Interviewer: The target is a GntR family transcriptional regulator from Bacillota, possibly a single domain of it: MILELDMLSKTPIYQQIMDKIIEAIVKGELKNGDSLPSVRQLAGELGINMHTVNKAYNILKREGYVSVHQRKGVVVTGKAKADTEYGEEFYLRLRTLLIEGYSKGIPAARIRQICSSILQELEGKEEERT

The starting design is a 93-residue minibinder: DRFERLLRRLRRRFRRRISERDYEELVELLRRLGGNRVVDVTFRPGDDGDDLLIIRVRDGNRYTLYIATGDNFEEILRRLRRMVEEEERRRRQ

How does it sit?

Designer: Its third strand pairs with the target's N-terminal strand, through backbone hydrogen bonds from binder Leu65 and Ile67 to target Leu3 and Met1. Its other strands face target Pro37, Gln41 and Glu45, and its third helix reaches target Met1 and Ile2. Every structure and outcome here is computed, with no experimental support.

Interviewer: What does the binder substitution R62K do? Arg62 forms a salt bridge with target Glu4.

Designer: It is predicted to be harmless but no better, so the starting design remains the current lead. Lysine lies against target Glu4 and Asp6 without that bridge, which suggests the bridge is dispensable.

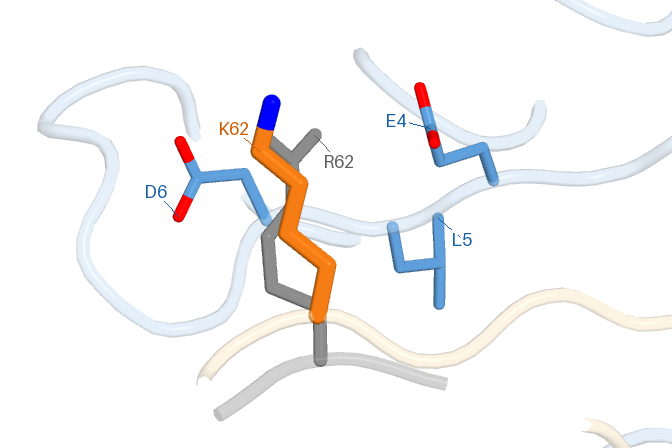
R62K beside target Glu4 and Asp6, with the old side chain gray, the new one orange and target residues blue. Each close-up shows one of several predicted models, with close polar atoms joined by dashes; the description keeps to bonds found in a majority of the models.

Interviewer: And R79W? Arg79 pairs with target Asp34, but sits near the like charge of target Lys31.

Designer: That candidate scores far below the current lead and yields no reliable pose. Losing the salt bridge or adding a bulky ring beside a charged loop could be responsible.

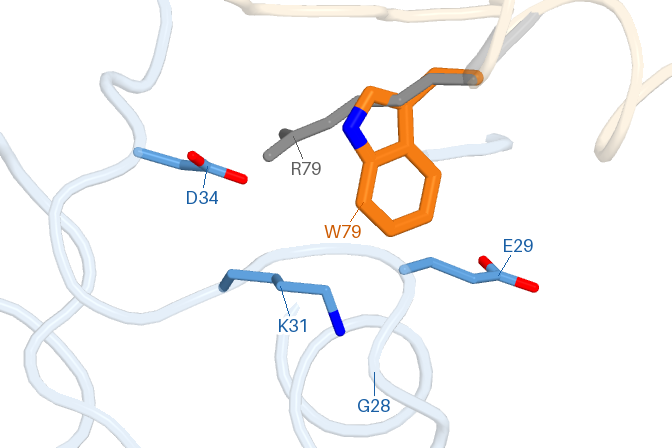
R79W near target Lys31 and Asp34.

Interviewer: What about I54K+T64V? Ile54 rests on target Pro37, Gln41 and Glu45, and Thr64 on target Glu4.

Designer: The pair is predicted to weaken binding severely, leaving the binder's placement uncertain. Burying lysine's charge may be costly, though either substitution could contribute.

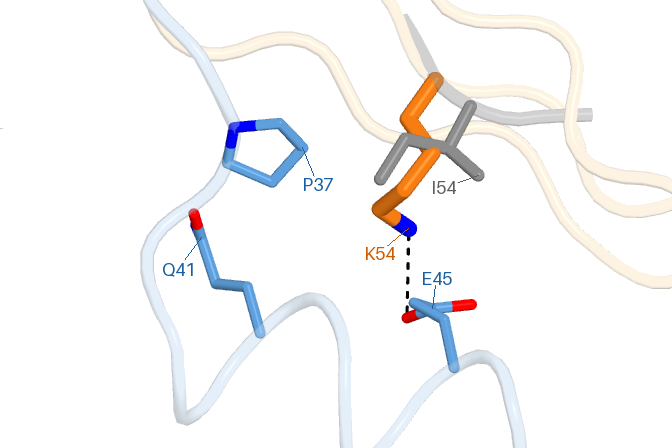
I54K among target Pro37, Gln41 and Glu45.

Interviewer: R44E+D48R reverses charges where Arg44 hydrogen-bonds to target Gln41 and Asp48 pairs with target Arg71. What happens?

Designer: It scores level with the current lead and is not kept. Glu44 still meets target Gln41, while Arg48 only grazes target Arg71. The original polar contacts probably contribute little.

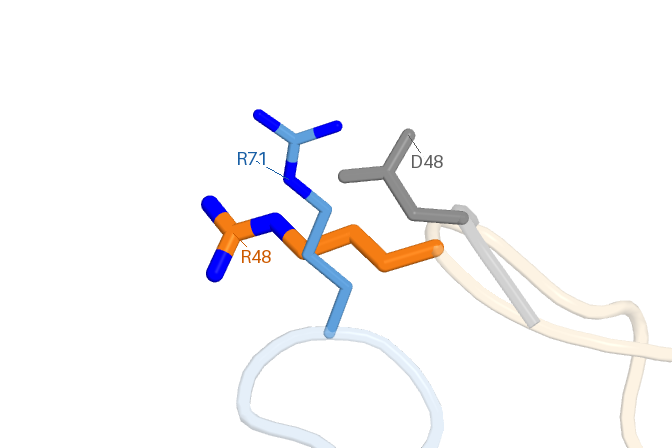
D48R next to target Arg71.

Interviewer: How does I54E fare, replacing the isoleucine against target Pro37, Gln41 and Glu45?

Designer: It underperforms badly in silico, with no dependable complex. This isolates position 54, and suggests that a patch built around proline's nonpolar ring tolerates charge poorly. Target Glu45 may also repel the glutamate.

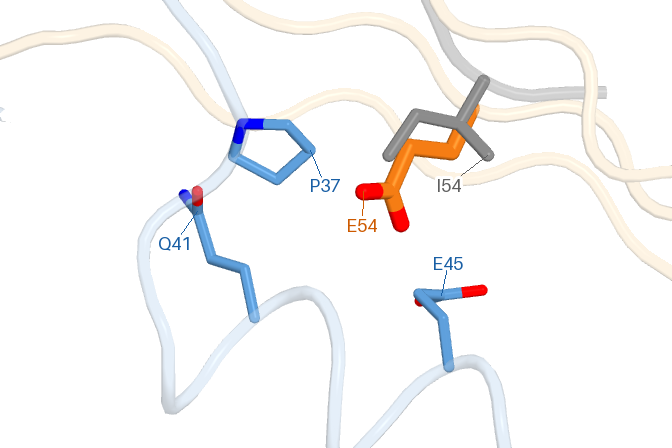
I54E facing target Pro37, Gln41 and Glu45.

Interviewer: And R90N, where Arg90 sits near the positive charge of target Lys27?

Designer: The prediction hardly moves, so arginine stays. Asn90 makes no lasting target contact, and any repulsion it relieves is presumably minor.

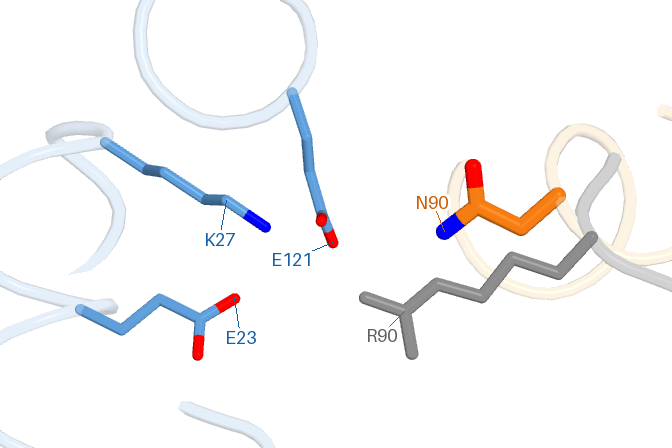
R90N with target Glu23, Lys27 and Glu121.

Interviewer: What of R56M+Y66K? Arg56 hydrogen-bonds to the backbone of target Glu45, and Tyr66 covers target Ile2.

Designer: Together they are predicted to be very harmful, and no trustworthy pose emerges. Lysine may be a poor replacement for a ring against isoleucine, but the effects cannot be separated.

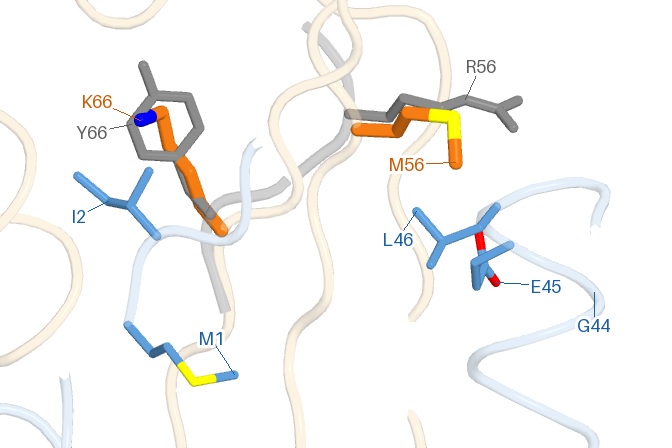
R56M+Y66K around target Ile2 and Glu45.

Interviewer: Consider R37L+L52M. Binder Arg37 has no stable target contact, and Leu52 touches target Pro37.

Designer: This candidate scores above the starting design and becomes the current lead. Met52 spreads across target Ser35, Leu36 and Pro37, while Leu37 stays unengaged. Binder Asn61 also gains a backbone hydrogen bond to target Met7. Flexible methionine plausibly follows the loop better, although neither substitution is tested alone.

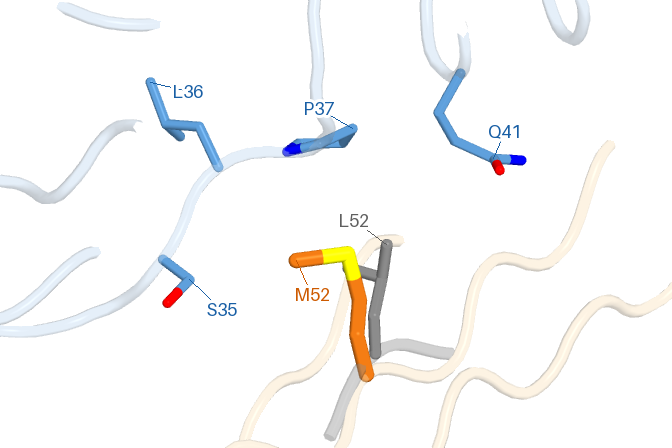
L52M along target Ser35, Leu36 and Pro37.

Interviewer: What about R44V+I54V? Arg44 now only brushes the target, while Ile54 still sits on target Pro37, Gln41 and Glu45.

Designer: It is predicted to weaken binding. Val44 meets target Gln41, but Val54 keeps only target Glu45. The shorter side chain at 54 may leave the patch underfilled.

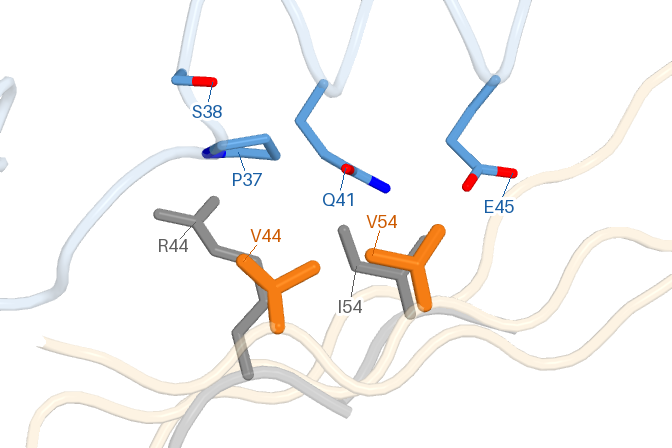
R44V+I54V near target Pro37, Gln41 and Glu45.

Interviewer: And M52V+I54M, changing neighbours that both contact target Pro37?

Designer: That falls far below the current lead. Met54 retains isoleucine's partners, but Val52 loses target Ser35 and Leu36 and scarcely reaches the proline. Lost loop coverage is a likely cause, though Met54 may also fit poorly.

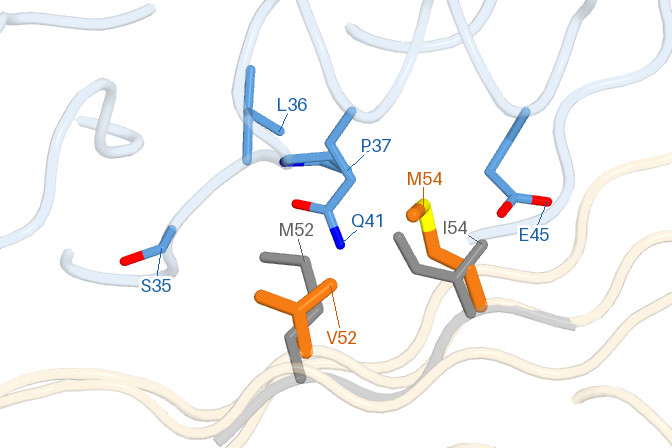
M52V+I54M with target Ser35, Leu36, Pro37, Gln41 and Glu45.

Interviewer: Binder Thr42 hydrogen-bonds to target Glu45. What does T42R do?

Designer: It underperforms in silico. Arg42 does form a salt bridge with that glutamate, but binder Asp50 loses its hydrogen bond to target Ser35, and like charges approach elsewhere. Accommodating arginine may shift the sheet unfavorably.

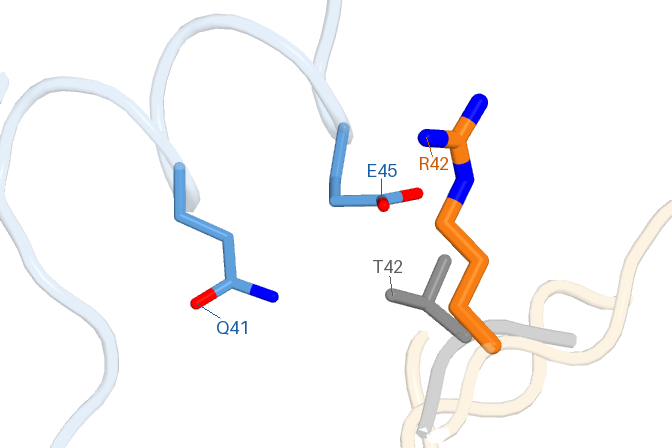
T42R beside target Gln41 and Glu45.

Interviewer: How about L65F? Leu65's side chain nestles against target Leu3, Glu45 and Leu46.

Designer: The substitution is predicted to be harmful. Phe65 preserves the backbone hydrogen bond, but packs only against target Leu46. The rigid ring probably fits this space less well than leucine.

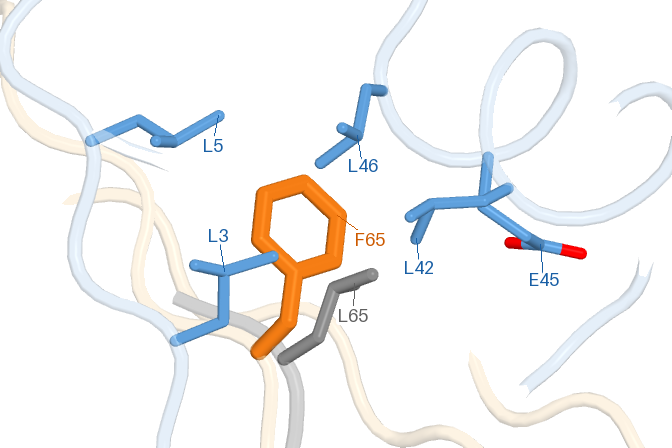
L65F among target Leu3, Leu42, Glu45 and Leu46.

Interviewer: And M83V, where Met83 reaches from the helix to target Met1 and Ile2?

Designer: It scores below the current lead. Val83 touches only target Ile2, and some contacts along the paired strand disappear. Methionine's length seems useful for covering the target's N-terminus.

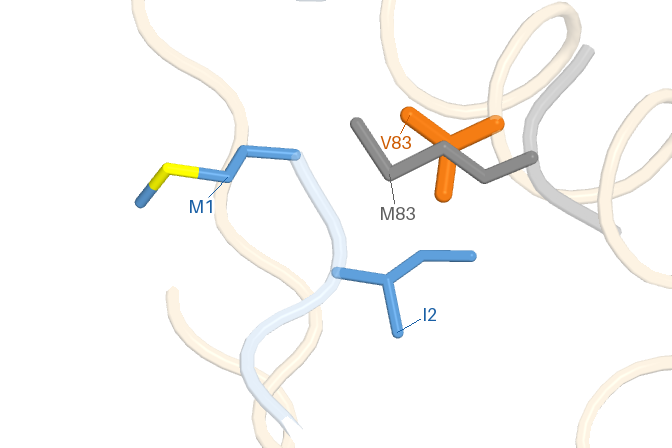
M83V by target Met1 and Ile2.

Interviewer: What happens with R56N+Y66V? Arg56 now has a salt bridge as well as its hydrogen bond to target Glu45, and Tyr66 lies on target Ile2.

Designer: Weaker binding is predicted. Asn56 keeps the hydrogen bond without the bridge, and Val66 still meets target Ile2. Binder Asp48 and Arg79 lose their salt bridges too. Reduced bulk at 66 might matter, but neither substitution is isolated.

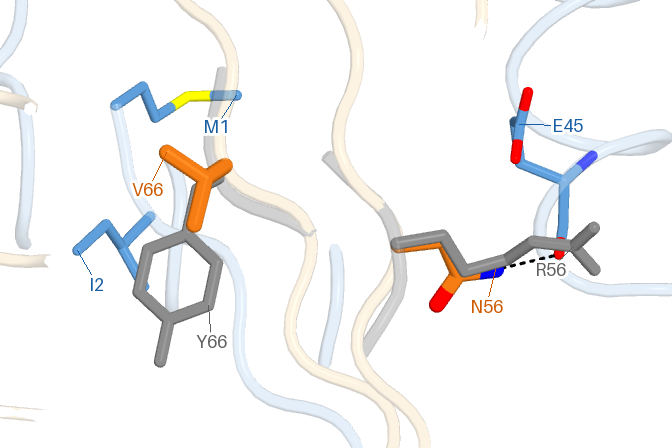
R56N+Y66V with target Met1, Ile2 and Glu45.

Interviewer: And Y63R? Tyr63 pairs its backbone with target Leu5 and leans on target Met7 and Leu46.

Designer: It outperforms the current lead in silico and is carried forward. Arg63 preserves those contacts and adds hydrogen bonds to the backbone of target Leu46 and Gly47. Its aliphatic stem apparently supplies the packing, while its charged tip suits the carbonyls exposed at a helix end.

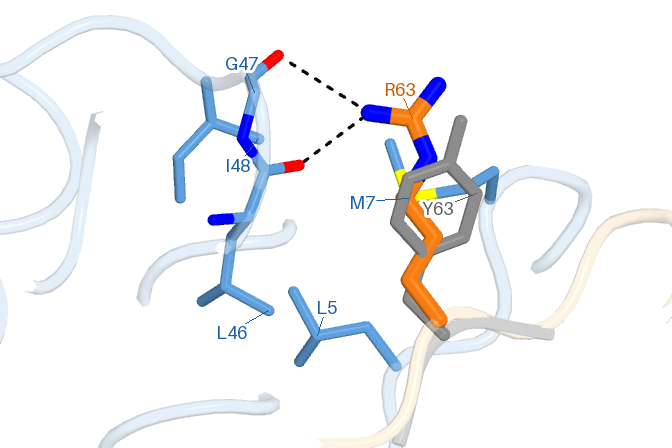
Y63R near target Leu5, Met7, Leu46 and Gly47.

Interviewer: What about T64S? Thr64 contacts target Glu4.

Designer: This one scores below the current lead. Ser64 touches the same residue, so the contacts don't explain it. Threonine's greater preference for strands is one possibility.

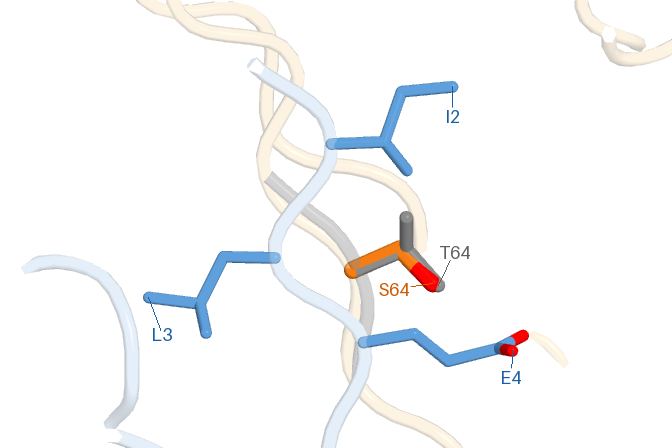
T64S opposite target Ile2, Leu3 and Glu4.

Interviewer: How does E86Q+R90N fare? Glu86 pairs with target Lys125, and Arg90 currently has no regular partner.

Designer: The pair is predicted to be harmless, with no gain to carry forward. Neither new residue engages the target consistently, so that salt bridge looks expendable.

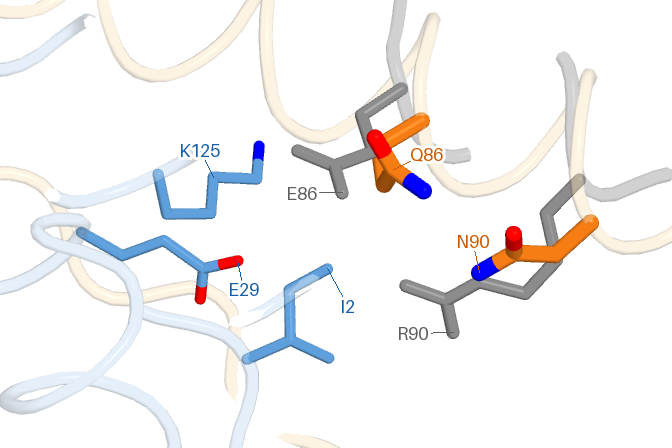
E86Q+R90N with target Ile2, Glu29 and Lys125.

Interviewer: And R56A? Arg56 lies against target Glu45 and hydrogen-bonds to its backbone.

Designer: It is predicted to strengthen binding, and this candidate becomes the current lead. Ala56 hardly reaches that glutamate, which also loses its contacts with binder Thr42 and Ile54. Meanwhile, binder Arg62 gains a salt bridge to target Asp6. Removing bulk may let the binder settle differently, but the contacts offer no clear explanation.

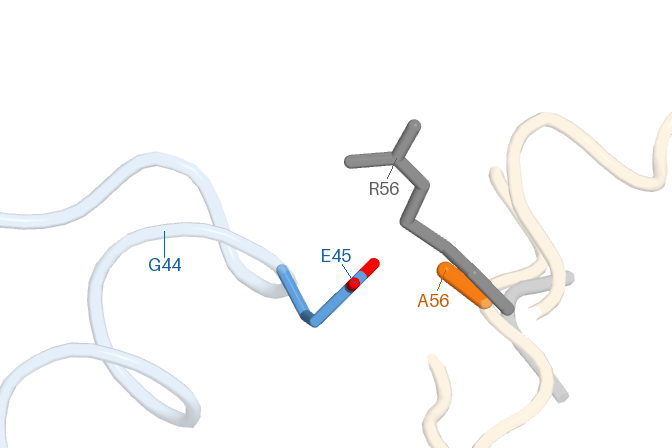
R56A beside target Gly44 and Glu45.

Interviewer: What does Y66F do, removing the hydroxyl from the ring on target Ile2?

Designer: It scores about the same, so tyrosine stays. Phe66 still covers that isoleucine, suggesting the hydroxyl is unnecessary.

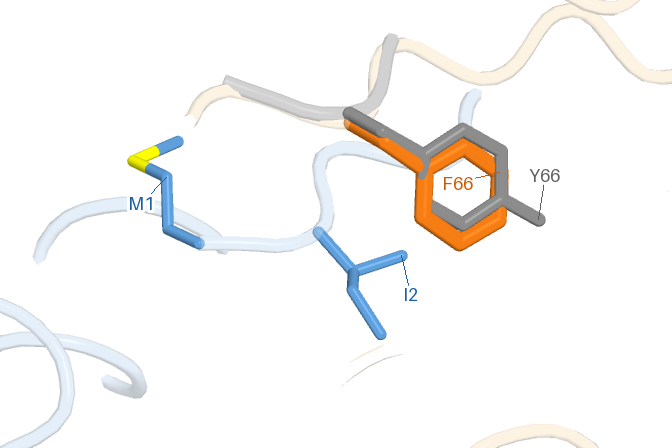
Y66F next to target Met1 and Ile2.

Interviewer: Which design comes out best overall?

Designer: The one carrying R37L+L52M+R56A+Y63R, which scores far above the start and has a confidently predicted interface: DRFERLLRRLRRRFRRRISERDYEELVELLRRLGGNLVVDVTFRPGDDGDDMLIIAVRDGNRRTLYIATGDNFEEILRRLRRMVEEEERRRRQ

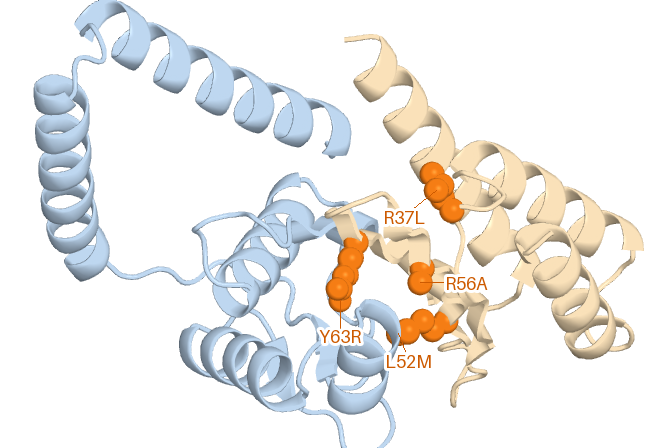
The final complex, with the target pale blue, the binder pale orange and side chains that differ from the start as orange spheres.

Interviewer: So what does this target want from a binder?

Designer: The predictions favor extended backbone pairing, with binder positions 61, 63, 65 and 67 meeting target Met7, Leu5, Leu3 and Met1. Along that stretch they favor arginine at 63 to reach the target's helix end, threonine over serine at 64, and leucine over phenylalanine at 65. Either tyrosine or phenylalanine serves at 66.

They also favor nonpolar side chains with enough reach: methionine at binder position 83 over the target's N-terminus, isoleucine at 54 on target Pro37, and probably methionine at 52 along the same loop. Small alanine is preferred to arginine at binder position 56, while the charges at 44, 48, 86 and 90 appear negotiable.

On the binder, the predictions argue against charge at 54, tryptophan in place of Arg79, arginine at 42, and shortening the nonpolar contacts to valine. An added salt bridge does not guarantee stronger predicted binding, and close fit around the paired strands seems to count for more.